Researcher: What is the target, and where does the binder sit on it?

Modeller: It is a DUF4905 domain-containing protein from Mucilaginibacter, possibly just one domain of it. The site spans strands and neighbouring loops, mixing hydrophobic and charged side chains.

Researcher: The target sequence is: MLILAPHITHKFNGDIWRLDIDEITSTLVLEIRNEKDKMVSFAAVSLPNGLLNFEGYTTPVRWLTGMETAFDGVLLLHHYQSASGPAHKGIIALNVATAGVLWSNYSLAFDHLTINGPVAYNTQMLPKKLSLLNIKTGEVMRPFNAADDGELLKNIKVPRMLSPSQYHGELPTQPYGSMIHYYEHNNFRIVSLHTQDAGVLNQRLYIIKGEDVIYEDLLNAGIQKLQPEAFVLHKNWLICLKNKNELLVFSL

The starting binder is a nanobody: EVQLVESGGGLVQPGGSLRLSCAASGFRKSINTMAWYRQAPGKGRELVAGINIGGSTSYADSVKGRFTISRDNAKNTLYLQMNSLRPEDTAVYYCAADKKWRRQLNGFWDYWGQGTLVTVSS

The two are predicted to dock like this:
């Protein structure tokens, strides 16, 4: 029987709200929010070497900020125009390896990421004109061309929701509720499910190879409601969240 | 480029049903999570229900058992089936979407629709 250990474990000072992946450098980027302190910070983790490149990067606007995307060694951040709406403004580009600021431009807003790089527009000009940027320098390269600049789709796989009766085989424990989260990767089956003990809900993770549970963890304890999935996959990397603030990554 | 357009709102009697739709365009199956929010007059926006690309759902306590969220990934369309409607369900209903995988359904979203009004009144 093989016992699997995490490739990466790290506990953040705040809740993991969002993640994205720079697929070119295999870097996981995270948006961390401490709602009590009204603080947003950003982190980057190298998936192959399992090391934290940086954590705790903040922008001058401590709360009204977030991440856009990561691509080709660069993390793009934004500010929100106001607390009451979703509109993004400004672009801050960071080196994903170091948190060093590569460039910033507060006259631009990010629109979307293409296979050829990021698309942005000047927020003070009408009509809205989309331009392709050099992600390393922030310079406008040319106008956006929908025929040539296809949207880049990130390879992040989300588990399926199954009823317990749809699971092929025997589950490691009796699930509470009508659903489990399931993903099959090569010879591994990844299951998260809820259990109830004396009216208290818990969310558990199982990694199964063949008939053997090779990893088991209590991802969330003492919860009041059924929780959504606690893991995603990027290639061979199983990325799990524990207690909202802890990252676990497995190499499968 | 990215647009979220809600439809299906209207006037309905208490106990009635409505089905809201949100058509998403400008995406190439990059949408991870979608949600319905609502905003009653004089109130803040509140989460009603959320669904991710894998089908995992979450509901506000006030609508659980009465509302059903669903999505058609082939049509890039989000739905909200609202049954047993009550006057307190009166609100503008908004569609929200995020390309990134997100654990938290509260707070900030990448995209919002313009909203569709639901009025529950006798």
């Amino acid at each position: 029987m093989l016992i699997l250990a995490p490739h990466i474990t790290h506990k953040f000072n705040g809740d993991i709200w969002r993640l994205d992946i720079d697929e070119i450098t295999s870097t996981l980027v995270l948006e961390i929010r401490n709602e009590k302190d009204k603080m947003v910070s950003f982190a980057a983790v190298s998936l192959p070497n399992g090391l934290l490149n940086f954590e705790g990067y903040t922008t001058p606007v401590r709360w009204l900020t977030g991440m856009e995307t990561a691509f080709d060694g660069v993390l793009l951040l934004h500010h929100y125009q106001s607390a009451s709406g979703p509109a993004h403004k400004g672009i801050i580009a960071l080196n994903v390896a170091t948190a060093g600021v590569l460039w910033s431009n507060y006259s631009l807003a990010f629109d979307h990421l293409t296979i050829n790089g990021p698309v942005a527009y000047n927020t003070q000009m009408l009509p809205k004109k989309l331009s392709l940027l050099n992600i390393k320098t922030g310079e406008v390269m040319r106008p956006f061309n929908a025929a040539d600049d296809g949207e880049l789709l990130k390879n992040i796989k989300v588990p399926r929701m199954l009823s317990p009766s749809q699971y092929h085989g025997e589950l490691p424990t009796q699930p509470y509720g009508s659903m489990i989260h399931y993903y099959e990767h090569n010879n591994f089956r990844i299951v998260s499910l809820h259990t109830q003990d004396a009216g208290v809900l818990n969310q558990r993770l199982y990694i199964i190879k063949g008939e053997d549970v090779i990893y088991e963890d209590l991802l969330n304890a003492g919860i009041q409601k059924l929780q959504p999935e606690a893991f995603v996959l990027h290639k061979n990397w199983l990325i799990c969240l524990k207690n909202k603030n802890e990252l676990l990554v497995f190499s499968l | 480029e990215v647009q979220l357009v809600e439809s299906g709102g209207g006037l309905v009697q208490p106990g009635g049903s409505l089905r809201l739709s949100c058509a998403a365009s400008g995406f190439r199956k990059s949408i991870n999570t979608m949600a319905w929010y609502r905003q009653a007059p004089g109130k803040g926006r509140e989460l009603v229900a959320g669904i991710n690309i894998g089908g995992s759902t979450s509901y506000a306590d006030s609508v659980k058992g009465r509302f059903t969220i669903s999505r058609d990934n082939a049509k890039n369309t989000l739905y909200l089936q609202m049954n047993s409607l009550r006057p307190e369900d009166t609100a503008v209903y908004y569609c929200a979407a995020d390309k990134k995988w997100r654990r938290q359904l509260n707070g900030f979203w990448d995209y919002w629709g313009q909203g569709t009004l639901v009025t529950v009144s006798s």

Modeller: Numbering is sequential along each chain, without an antibody scheme. All structures and binding changes here are predictions, not measurements.

Researcher: The first mutant is G54Q+D98A+N106K. The binder's Asp98, in CDR3, forms a salt bridge with target Arg18, while its Gly54 and Asn106 only graze the target. What happens?

Modeller: Predicted binding is greatly reduced, and no reliable pose emerges. Losing the salt bridge is a plausible cause, but the three swaps cannot be separated.

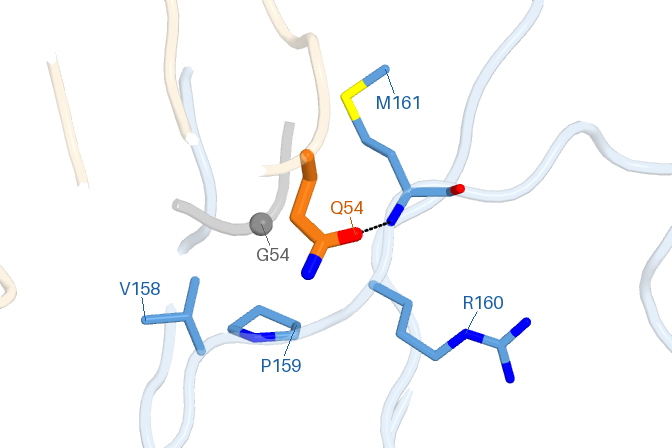
G54Q, with the old residue in gray, the new one in orange, and target Val158, Pro159, Arg160 and Met161 in blue. Only one of the repeated predictions is pictured each time, with dashes for its possible hydrogen bonds; some don't hold up in repeat predictions, and the text doesn't count them.

Researcher: What about R103F? In CDR3, Arg103 pairs its backbone with target Trp17, hydrogen-bonds to Gln203 and Glu229, and rests against Ala230 and Leu241.

Modeller: Predicted binding is about unchanged, so the start stays. Phenylalanine keeps the backbone pairing and meets target Ile16, Leu19 and Leu241. The binder's Trp101 loses several contacts, however, which may offset the new hydrophobic packing.

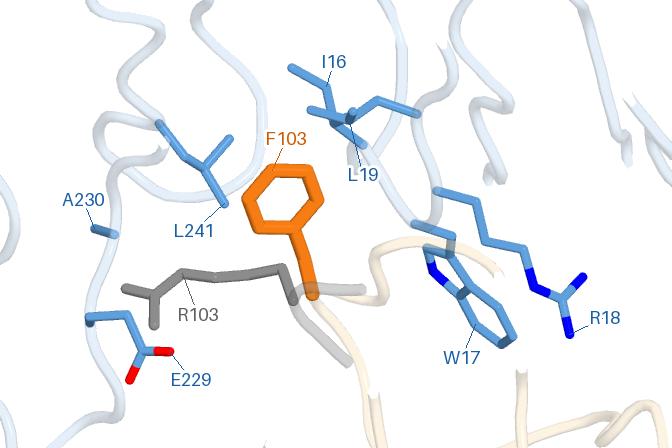
R103F with target Ile16, Trp17, Leu19 and Leu241.

Researcher: And R28Q+S30T, in CDR1? Arg28 lies against target Gly150 and Glu151, and binder Ser30 has no stable partner.

Modeller: It ranks about level and is set aside. Glutamine still touches and hydrogen-bonds to target Glu151, suggesting that the positive charge is dispensable here.

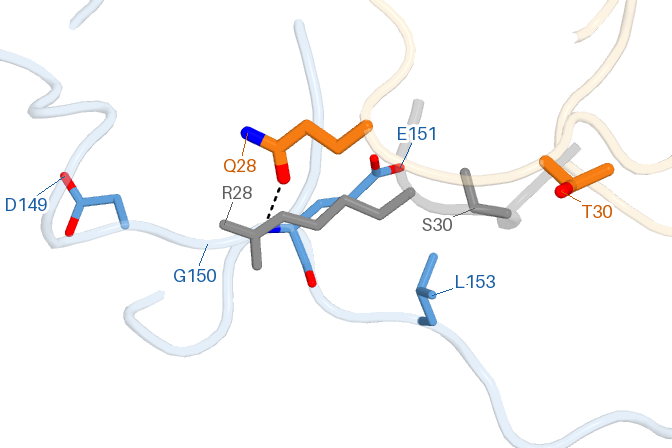
R28Q+S30T with target Gly150, Glu151 and Leu153.

Researcher: F108L replaces a CDR3 ring that sits among target Arg33, Trp63, Leu64 and Tyr80.

Modeller: The predicted effect is roughly neutral, and the start remains. Leucine retains only Tyr80 from that patch, plus the backbone hydrogen bond to target Arg18. New hydrogen bonds from binder Lys100 and Asp110 may compensate.

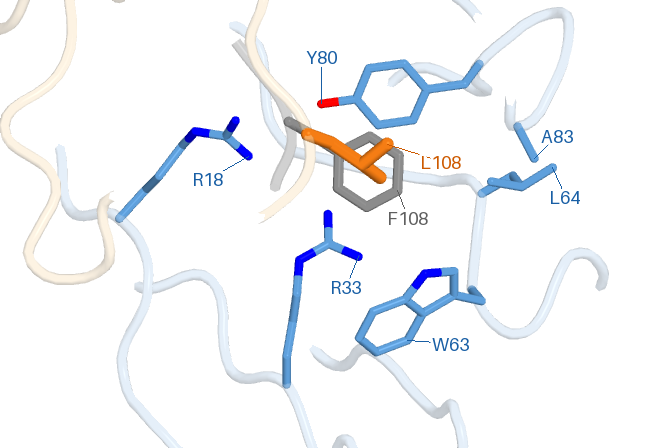
F108L with target Arg33, Trp63, Leu64 and Tyr80.

Researcher: How does R102E+F108K+Y111F fare? Besides that ring, it changes binder Arg102, which leans on target Arg18, and binder Tyr111, which skims target Asp111.

Modeller: It ranks far lower, with no dependable pose. Glutamate might seem a better neighbour for an arginine, but lysine may suit the largely hydrophobic patch poorly. No single swap can be blamed.

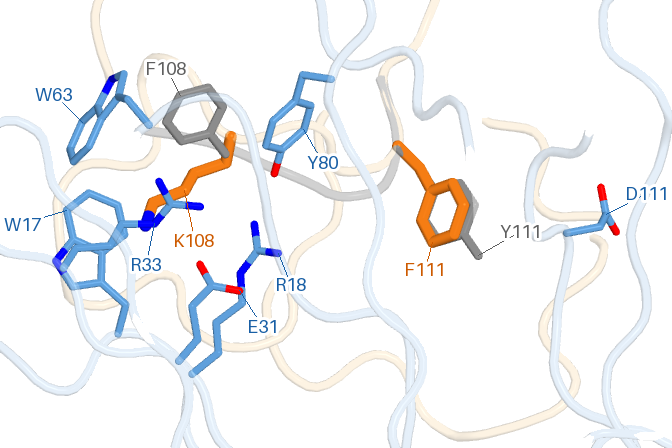
F108K+Y111F laid onto the earlier design's pose, with target Arg33, Trp63, Tyr80 and Asp111.

Researcher: G107Y adds a ring in CDR3, where glycine hardly reaches target Trp17.

Modeller: Predicted binding is improved, making this the best design so far. Tyrosine rests on target Ala83, and binder Phe108 gains a backbone pairing with that alanine and contact with target Trp17. Replacing a flexible glycine may also steady the loop.

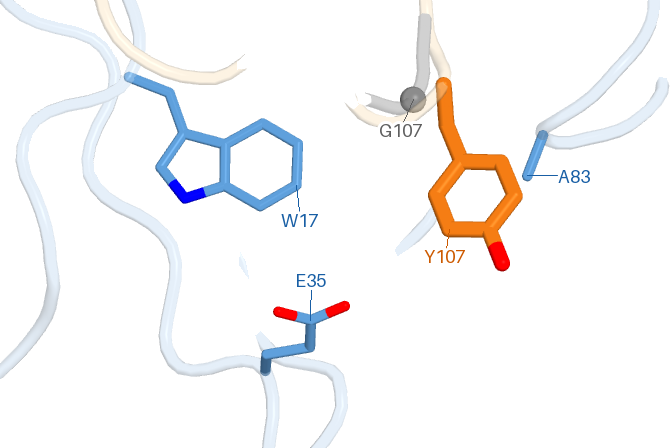
G107Y with target Trp17, Glu35 and Ala83.

Researcher: With Tyr107 kept, what does W101V do? In CDR3, Trp101 pairs its backbone with target Leu19, hydrogen-bonds to Glu229, and contacts both along with Val232 and Leu241.

Modeller: Predicted affinity is much lower. Valine preserves the pairing and touches target Leu19 and Ile156, but loses the other partners, and the binder's hold on target Ala83 loosens. Valine is probably too small for this hydrophobic spot.

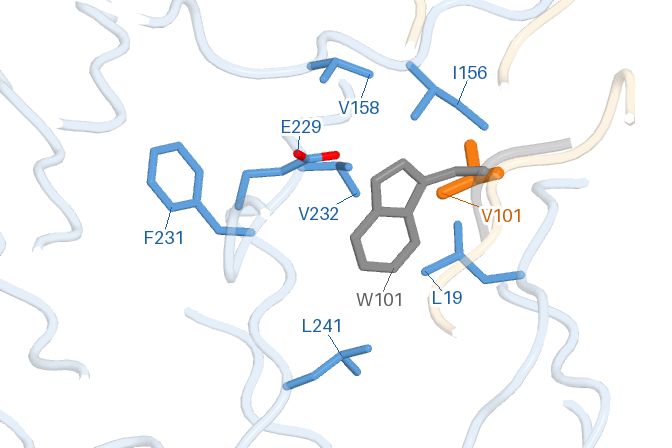
W101V with target Leu19, Ile156, Glu229, Val232 and Leu241.

Researcher: And Y59K, in CDR2, where tyrosine just brushes target Lys225?

Modeller: It ranks about the same and is not kept. The lysine makes equally little contact, so this side chain appears peripheral.

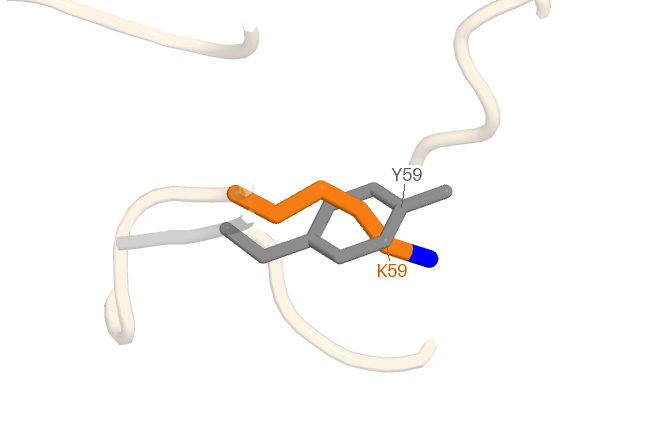
Y59K, with no target residue near enough to draw.

Researcher: Consider R103G+Y111N. Binder Arg103 now bonds to the backbones of target Trp17 and Glu229 and touches Leu241, while binder Tyr111 still skims target Asp111.

Modeller: The predicted effect is strongly negative, and the pose is uncertain. Glycine could remove packing and loosen the paired backbone, though the other swap may contribute.

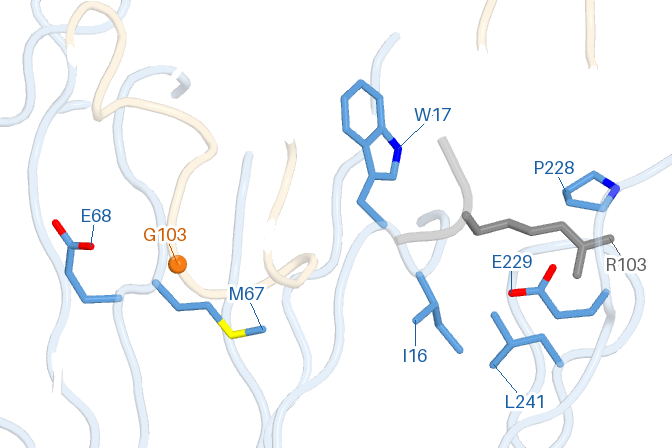
R103G laid onto the earlier design's pose, with target Ile16, Trp17, Glu229 and Leu241.

Researcher: What about S30K? In the best design so far, this CDR1 serine hydrogen-bonds to target Glu151.

Modeller: Predicted binding is reduced. Lysine finds no lasting contact despite the nearby negative charge. A short hydroxyl side chain may fit better, consistent with threonine being tolerated earlier.

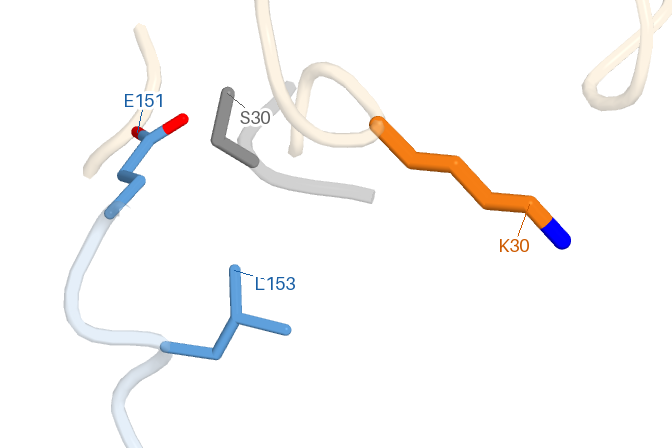
S30K with target Glu151 and Leu153.

Researcher: R103W+N106G changes the arginine on target Leu241 again, along with a CDR3 asparagine now resting on target Trp17.

Modeller: It ranks higher, and both swaps carry forward. Tryptophan keeps the bonds to the backbones of target Trp17 and Glu229 while covering Ile16, Leu19, Ala230, Cys240 and Leu241. Broader hydrophobic coverage than phenylalanine offers may explain the gain, but binder Gly106, with little contact itself, could help the loop bend.

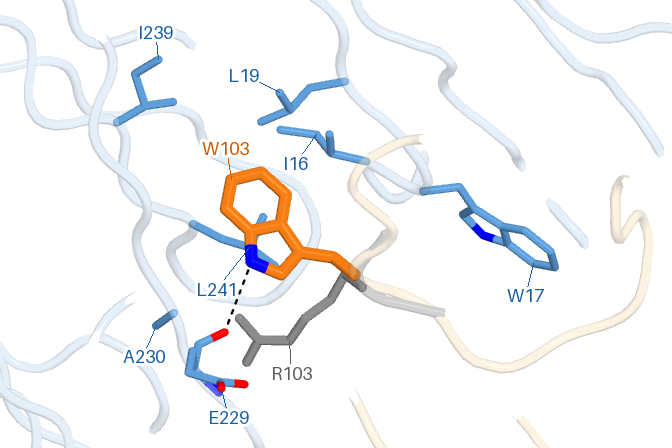
R103W with target Ile16, Leu19, Ala230 and Leu241.

Researcher: W109D replaces a CDR3 tryptophan in only faint contact with target Arg18, Tyr80 and Pro86.

Modeller: That mutant ranks worse. Aspartate forms no salt bridge with target Arg18, and binder Phe108 loses target Leu64. The direct contacts explain little; perhaps the tryptophan supports the loop's shape.

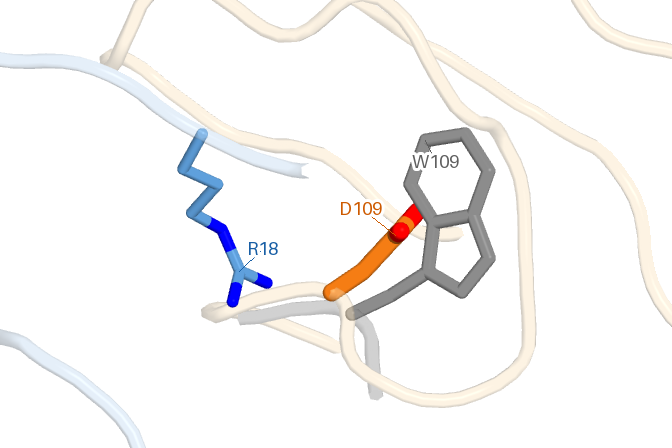
W109D with target Arg18.

Researcher: And R28K+K100L+R102D? Binder Arg28 touches target Glu151, binder Lys100 lies along target Arg18 and Met67, and binder Arg102 also meets that arginine.

Modeller: Predicted binding is sharply reduced, leaving no trustworthy pose. Both mutants with an acid at binder position 102 fare badly, which cautions against simple charge matching, although neither isolates that swap.

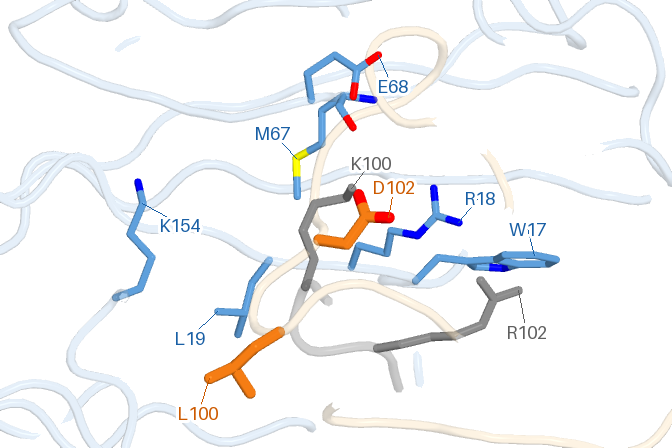
K100L+R102D laid onto the earlier design's pose, with target Arg18, Met67 and Glu68.

Researcher: G54F+S56R+W101Y spans CDR2 and CDR3. The glycine grazes the area around target Val158, the serine hydrogen-bonds to target His181 and Glu229, and the tryptophan contacts target Leu19, Val158, Glu229 and Val232.

Modeller: It ranks far worse. Tyrosine retains much of the tryptophan's packing and phenylalanine meets target Val158, but arginine loses the serine's hydrogen bonds. Binder Trp103 also loses contacts. Extra bulk in CDR2 may be responsible, though the tyrosine cannot be ruled out.

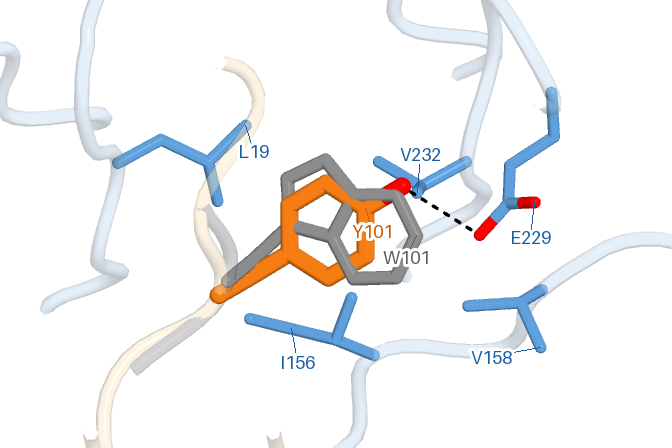
W101Y with target Leu19, Val158, Glu229 and Val232.

Researcher: What does R28T do alone, given that the arginine lies against target Glu151?

Modeller: The predicted effect is positive, so it joins the best design so far. Threonine scarcely touches that glutamate, but binder Phe27 gains target His112, and the backbone of binder Glu1 bonds to target Asp111. Since the glutamine mutant shows no gain, a short, branched side chain may matter more than removing charge, letting its neighbours settle.

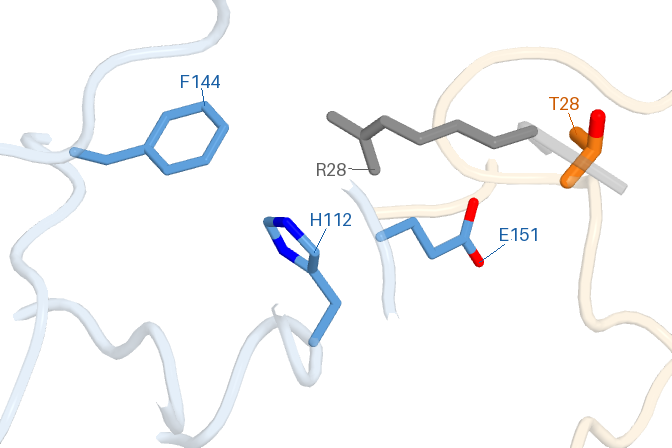
R28T with target His112, Phe144 and Glu151.

Researcher: How about F27R+W101I+Y107M? The CDR1 phenylalanine contacts target His112 and Phe144, the tryptophan still occupies the spot by target Leu19 and Val232, and the tyrosine covers target Ala83 and Ser84.

Modeller: Predicted affinity is higher, and all three are kept. Arginine hydrogen-bonds to target His112 and reaches Glu151, while methionine retains the tyrosine's partners. Isoleucine keeps the backbone pairing and touches target Leu19, Ile156 and Val232. Reaching Val232 may distinguish it from valine, but the backgrounds differ, and no swap earns the credit alone.

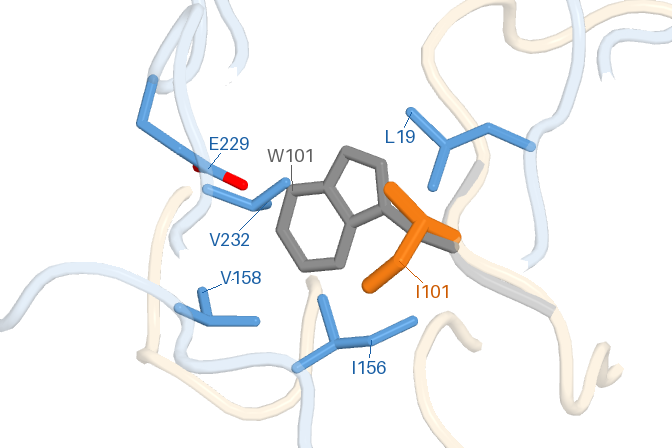
W101I with target Leu19, Ile156 and Val232.

Researcher: Which design ranks highest overall?

Modeller: That one, carrying F27R+R28T+W101I+R103W+N106G+G107M relative to the start. Its predicted binding is greatly improved, with a confidently modelled interface.

Its sequence is: EVQLVESGGGLVQPGGSLRLSCAASGRTKSINTMAWYRQAPGKGRELVAGINIGGSTSYADSVKGRFTISRDNAKNTLYLQMNSLRPEDTAVYYCAADKKIRWQLGMFWDYWGQGTLVTVSS

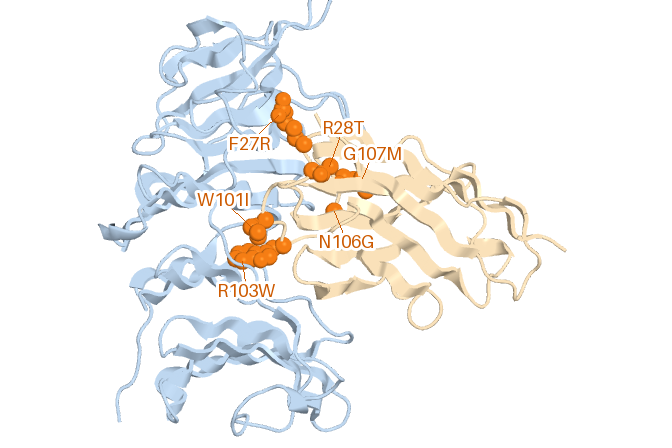
The whole final complex, with the target pale blue, the binder pale orange and side chains differing from the start as orange spheres.

Researcher: So what does this target want from a binder?

Modeller: The predictions favor a CDR3 whose backbone pairs with target Trp17 and Leu19, with hydrophobic side chains alongside. On the binder, that means tryptophan or isoleucine at 101 and a large residue at 103, with tryptophan ranking best in company with Gly106. Tyrosine or methionine suits 107, against target Ala83, and phenylalanine or leucine suits 108, against target Tyr80.

Around this core, the higher-ranking binders keep Asp98 and Asp110 by target Arg18, small hydrogen-bonding serines at 30 and 56, and Trp109 despite its slight contact. Threonine is favored at 28, and arginine fits at 27. The predictions argue against valine at 101, lysine at 30 and aspartate at 109. Less certainly, because these come only in combined swaps, they disfavor losing Asp98, acids at 102, glycine at 103, lysine at 108 and bulk at 54 and 56.